Mutating a minibinder against a cyclophilin-like domain

The surface covered by the binder was a largely hydrophobic groove between two β-strands of the target, together with a neighboring helix and loops. The target was a cyclophilin-like domain-containing protein from the Terrabacteria group, and the binder was a 68-residue miniprotein. All complexes described here were modeled, and every binding outcome is a prediction rather than a measurement.

Target sequence: MKANGVSLQMTLADTEAALALAELLGNGPISVSLRPYGGFEKVGSLPQALPTSDRQVATAPGDVMLYQGNQISIFYDTNTWEYTPLGHIEGATAQSLLDALGEGDVAMELSL

Starting binder: PPPPPARDEDREAENAAQAERYRRMSDAERAELFRRLRERVERLFGGSGTFSLNIRLADDFEALRASQ

Here is the predicted structure of the unmutated complex.
Amino acid sequence: MKANGVSLQMTLADTEAALALAELLGNGPISVSLRPYGGFEKVGSLPQALPTSDRQVATAPGDVMLYQGNQISIFYDTNTWEYTPLGHIEGATAQSLLDALGEGDVAMELSL
Amino acid sequence: PPPPPARDEDREAENAAQAERYRRMSDAERAELFRRLRERVERLFGGSGTFSLNIRLADDFEALRASQ
Repeated sequence: MKANGVSLQMTLADTEAALALAELLGNGPISVSLRPYGGFEKVGSLPQALPTSDRQVATAPGDVMLYQGNQISIFYDTNTWEYTPLGHIEGATAQSLLDALGEGDVAMELSL
Repeated sequence: PPPPPARDEDREAENAAQAERYRRMSDAERAELFRRLRERVERLFGGSGTFSLNIRLADDFEALRASQ
């Protein structure tokens, strides 16, 4: 699947940031280059900052978070830090995400 | 656990300015922004139902485009 792309669905969190992300996607898909960080996430920059409502969160596999308004992360393990939730990937497990994300950098496209 | 990495420098000036504007908003301004935003997003999703996004992943952007 990795060479042919992987398709996932993310349910939006109940945050201003998640709604702002959806509104941006109303103008077309957004591409983000994600890189590994800390052994628990893949992180990349959004083209535009989103409103934050940061709170302390212990992440789980499938959580998608906004960091400091301008970075988006997909989590495949636990990190406890201040994030603004963006959503959660449906049906995700740690193993399924590791398989989908791979070991290194990964290209991501977000769309409605 | 270590904090997440610093912001992406390719967009740092514009992103920093926008993030600062959000942090400076009054409660009333944020509530109005959120209300208008919810209305627009509801229209994008047909006025009701679950709000979800599609995510596609591949090794790089060339592979991503080829996967369509």

Binder residues 51 to 58 formed a strand that paired with target V6 to L12 on one side and target A107 to S111 on the other. The binder's second helix lay across the target helix bearing E16, L19 and E23, while its first helix reached the loop around target A49. Each candidate was built on, and compared with, the best design so far, called the reference.

The R30A/I55Q/R56Y candidate was judged to bind far worse than the reference, here the starting design, in the prediction. It had no reliable pose, so only the old contacts could be read. Binder I55 had sat among target L8, M10, I89, M108 and L110, while R30 and R56 had formed salt bridges with target E16 and E109. Burying a polar amide and removing two ion pairs could each have been costly.

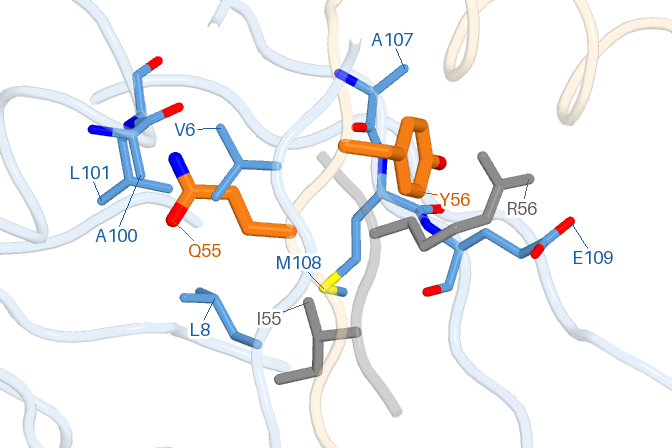
I55Q and R56Y overlaid on the reference pose near target L8, M108 and E109, with old side chains gray, new ones orange and target residues blue. In every panel, a dashed line is a polar contact in that particular model; the text goes by what most predictions agree on, which may be fewer bonds.

With I55V/L57A/A58Q, predicted affinity fell sharply, and again the binder could not be placed with confidence. Binder L57 had filled a patch made by target A100, L101, V106 and M108, and A58 had hydrogen-bonded through its backbone to target A107. Shrinking two hydrophobic anchors at once plausibly left the groove underfilled, though the glutamine may also have contributed.

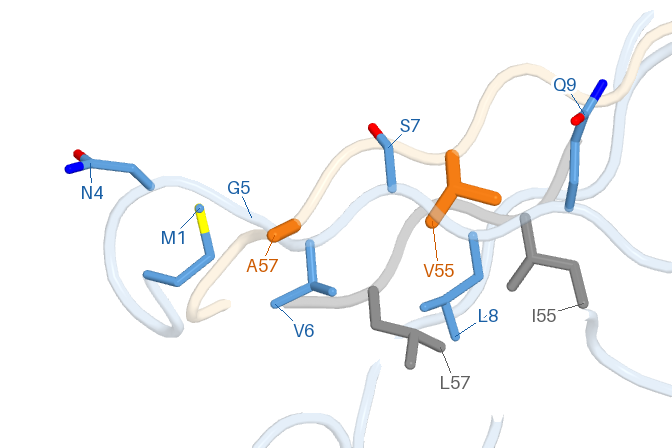
I55V and L57A overlaid on the reference pose beside target V6, S7 and L8.

N15I/D59E was expected to bind more tightly than the reference. In the first helix, binder N15 had touched only target N70, whereas isoleucine also reached Q48 and A49. Just past the strand, D59 had only grazed the target, and E59 made a backbone hydrogen bond with target A3. Either the broader nonpolar packing or the extra backbone pairing could explain the gain. This candidate became the reference.

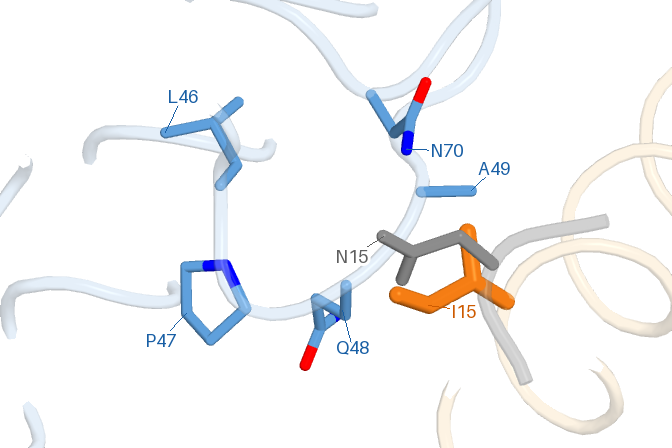
N15I beside target Q48, A49 and N70.

For I55N/R56Q/L57F, the modeled binding was far worse, with no dependable pose. The mutations put a polar group in the hydrophobic site of binder I55, removed the charge that paired with target E109, and replaced the leucine against target L101 and V106 with a rigid ring. Poor burial of the asparagine was a likely cause, but crowding by the ring could not be excluded.

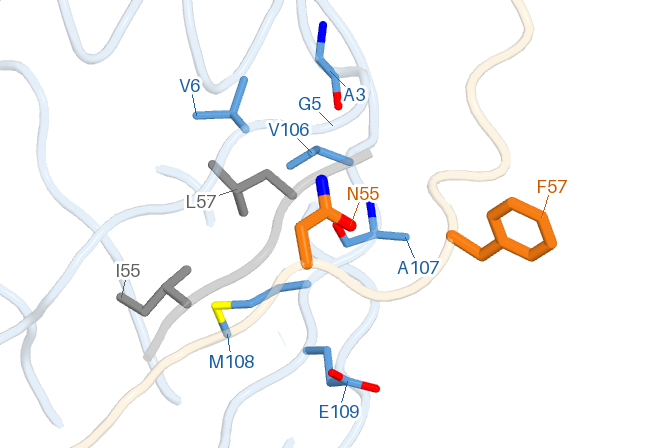
I55N and L57F overlaid on the reference pose near target V6, V106 and M108.

After R56H, predicted affinity was maintained. Histidine gave up the salt bridge and packing with target E109, kept the backbone hydrogen bond to it, and gained a hydrogen bond to target S7. The ion pair thus seemed dispensable when another polar contact was available. The reference kept its arginine.

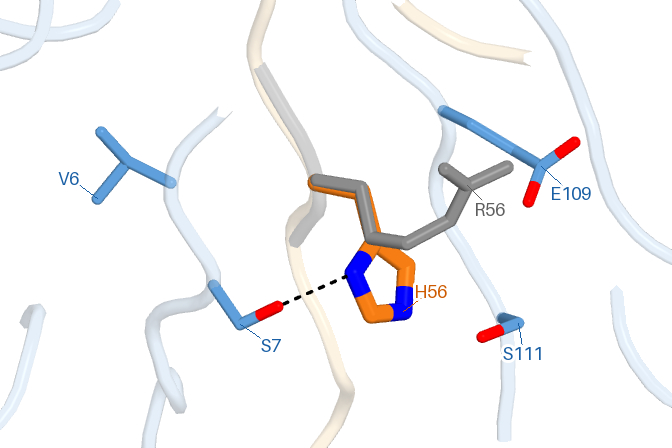
R56H with target S7 and E109.

L33M was expected to bind about as well as the reference. In the second helix, leucine had rested on target P51, while methionine only brushed target E16. Small gains elsewhere, including binder R38 against target L19, may have offset the loss. The mutation was not retained.

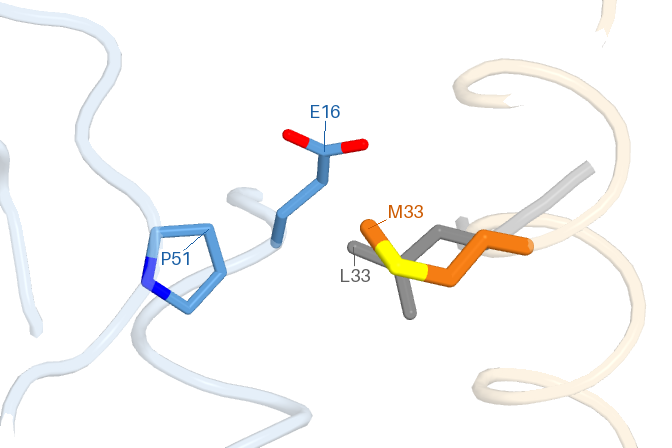
L33M with target E16 and P51.

The S52T candidate was judged a better binder in the prediction. Serine at this strand position had made only glancing contacts, whereas threonine packed against target M10 and T11, although binder F51 lost touch with target L19. Threonine adds a methyl group and, being β-branched, favors an extended backbone, so it may have both improved the fit and steadied the strand. It was carried forward.

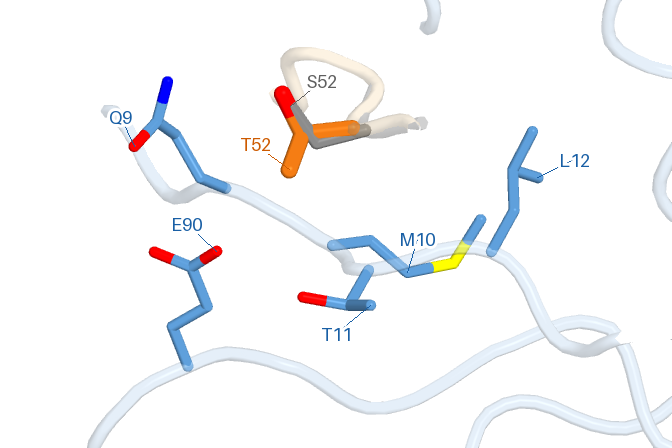
S52T beside target Q9, M10 and T11.

Computed affinity increased with Q18R/R40T/N54R. Binder R18 traded a hydrogen bond to the backbone of target A49 for packing along Q48 and A49. T40 still touched target E23 but lost the salt bridge, and R54 kept its backbone pairing with target S111 while dropping a hydrogen bond to L112. With polar contacts mostly lost, the interface did not readily explain the gain, and no single mutation could be credited. All three entered the reference.

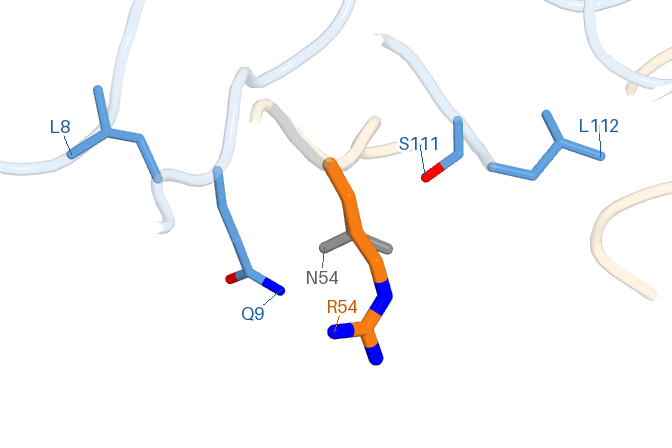
N54R near target Q9, S111 and L112.

A28E/F51Y/L57V was predicted to match the reference and was set aside. Binder position 28 stayed clear of the target, and Y51 kept phenylalanine's backbone bond and packing with target L12. V57 lost target G5 and A100 but held V6, L101, V106 and M108, suggesting that a smaller branched side chain could still cover enough of this patch.

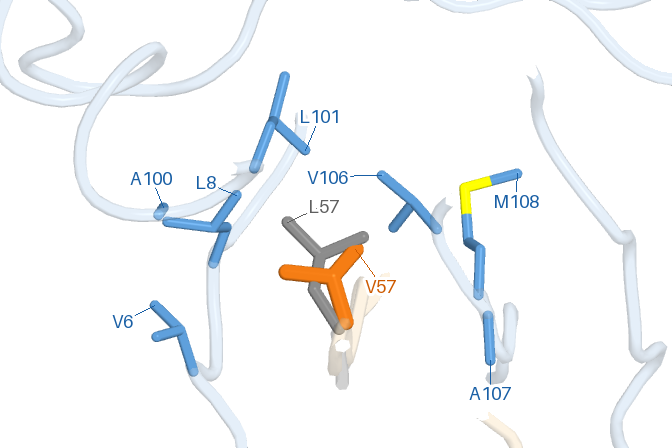
L57V among target A100, L101, V106 and M108.

Modeled binding of Y22E/L44A/L64A was far worse, and no trustworthy pose emerged. Each mutation stripped packing from a different binder helix: Y22 had lain on target L50 and P51, L44 on G26 and L112, and L64 on A107, M108 and E109. Since the strand sequence was unchanged, the helices apparently mattered too, through their contacts or by supporting the binder's fold.

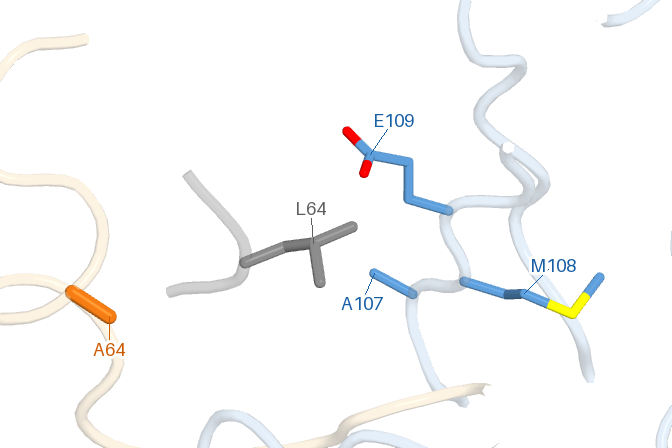
L64A overlaid on the reference pose beside target A107, M108 and E109.

Following R56E, predicted affinity decreased. Like histidine, glutamate hydrogen-bonded to target S7 and kept the backbone bond to E109 without the salt bridge. Unlike histidine, it brought a negative charge next to target E109, so repulsion was the likely difference. Binder F61 and L64 also lost contact with target S31 and M108, respectively.

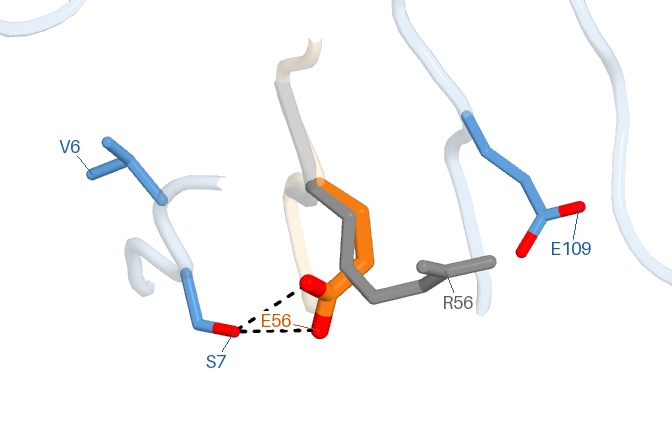
R56E with target S7 and E109.

L53I/L57V was expected to bind as tightly as the reference, which stayed in place. Binder I53 kept target M10, L12 and L25 but no longer reached L21 or L112, and V57 again let go of target G5 and A100. Both remained hydrophobic and preserved their pairing with target M10 and V6, which probably made the reduced packing tolerable.

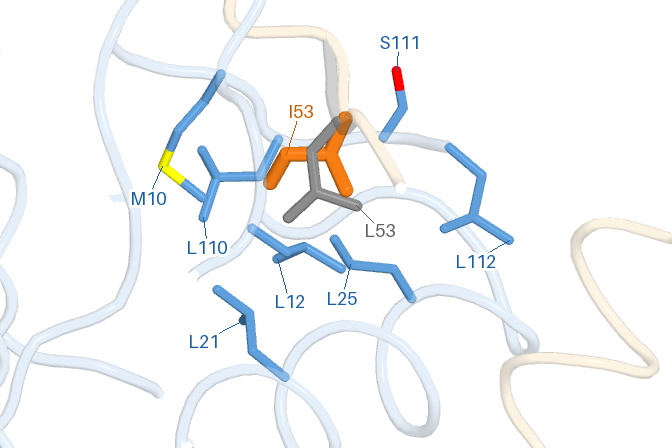
L53I among target M10, L12, L21 and L25.

The T52M/A58H/Q68N candidate came out worse in predicted binding. Binder M52 extended from target M10 to Q9 and E90, H58 added packing on target G5 while keeping its backbone bond to A107, and N68 lost a marginal contact with target E109. The added contacts did not explain the decline. Losing threonine's strand preference or crowding position 58 were possible causes.

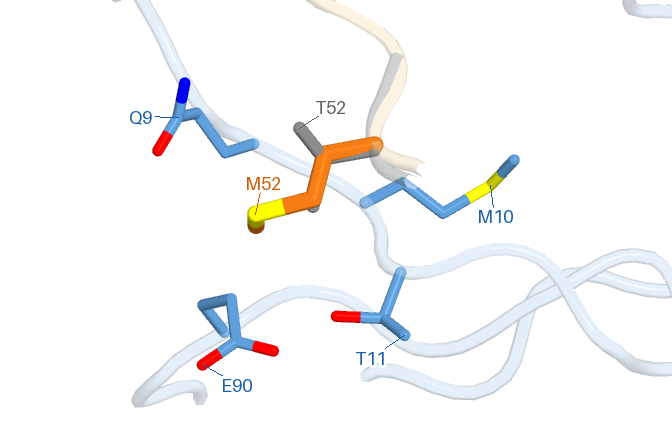
T52M beside target Q9, M10 and E90.

With P4L/F51Y, computed affinity held steady, and neither mutation was kept. Binder P4, in the N-terminal tail, had scarcely met target R35, and leucine found no lasting partner. Y51 again sat on target L12 as phenylalanine had.

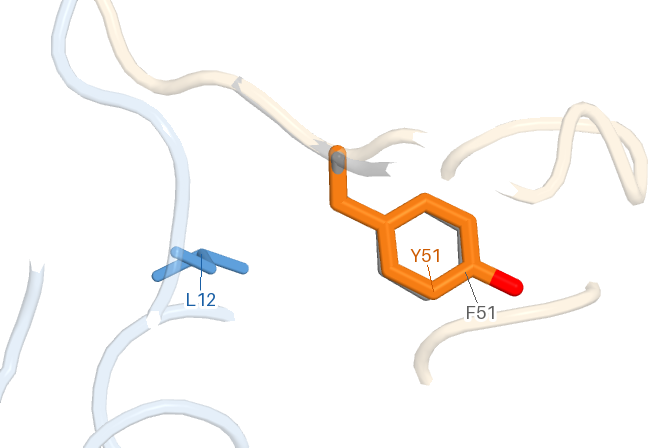
F51Y, from the P4L/F51Y candidate, against target L12.

F51Y alone was also predicted to bind as well as the reference. The backbone bond and packing with target L12 persisted, and the hydroxyl found no new partner, so the ring seemed to do the work. Elsewhere, binder E59 gained a salt bridge to target K2 and V41 lost target A22. Phenylalanine stayed.

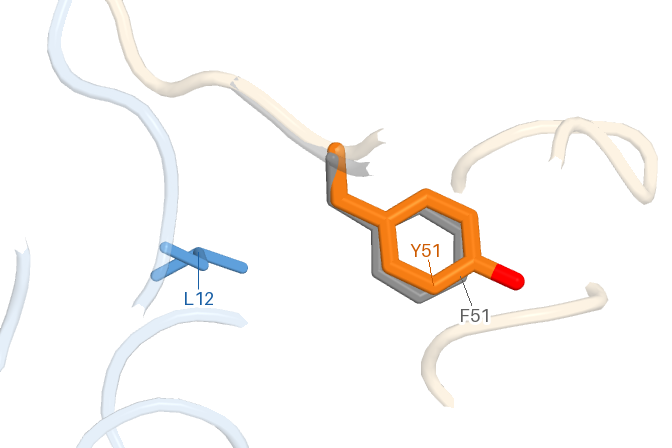
F51Y alone against target L12.

L37Y/I55V was judged far worse in modeled binding. In the second helix, Y37 kept target L19, A20 and E23 but lost E16. V55 kept its backbone bond and most of its neighbors but no longer reached target M10. A cavity in the groove would fit the poor showing of every candidate mutated at position 55, but a bulky tyrosine between the helices could equally have been responsible.

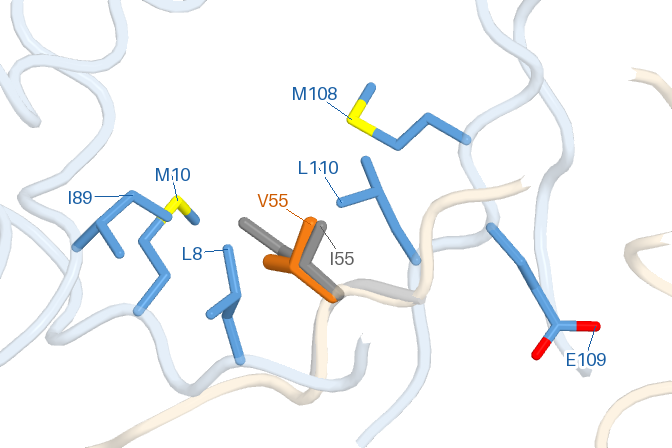
I55V among target L8, M10, I89, M108 and L110.

The best design overall carried N15I/Q18R/R40T/S52T/N54R/D59E. It had a confidently modeled interface and was predicted to bind far better than the starting design.

Final binder: PPPPPARDEDREAEIAARAERYRRMSDAERAELFRRLRETVERLFGGSGTFTLRIRLAEDFEALRASQ

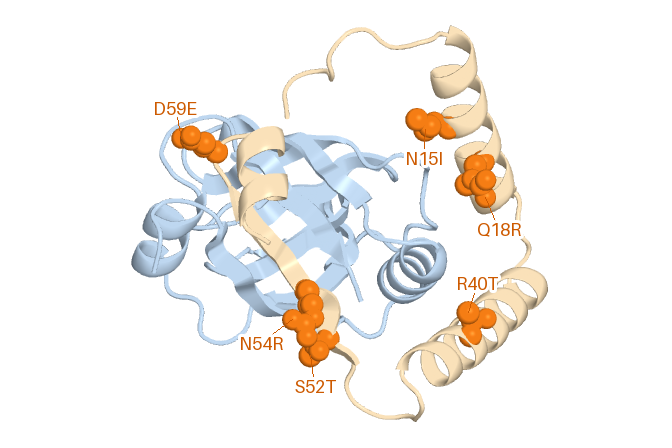
The whole final complex, with the target pale blue, the binder pale orange and side chains that differ from the start as orange spheres.

For this target, the predictions favored a binder strand paired along both edges of the groove, with hydrophobic side chains at 51, 53, 55 and 57. Position 51 accepted phenylalanine or tyrosine, 53 leucine or isoleucine, and 57 leucine or valine. Isoleucine was the safest choice at 55, since every candidate with a smaller or polar residue there fared far worse, though always alongside other mutations. Threonine was preferred to serine at 52, and position 56 accepted arginine or histidine but disfavored a negative charge beside target E109.

Around the strand, the predictions favored keeping binder Y22, L37, L44 and L64 as nonpolar helix contacts, although none was tested alone. I15 with E59, and R18 with T40 and R54, were favored as groups. The changes to avoid were polar groups in the groove, shrinking several hydrophobic anchors together, and an acidic residue at 56.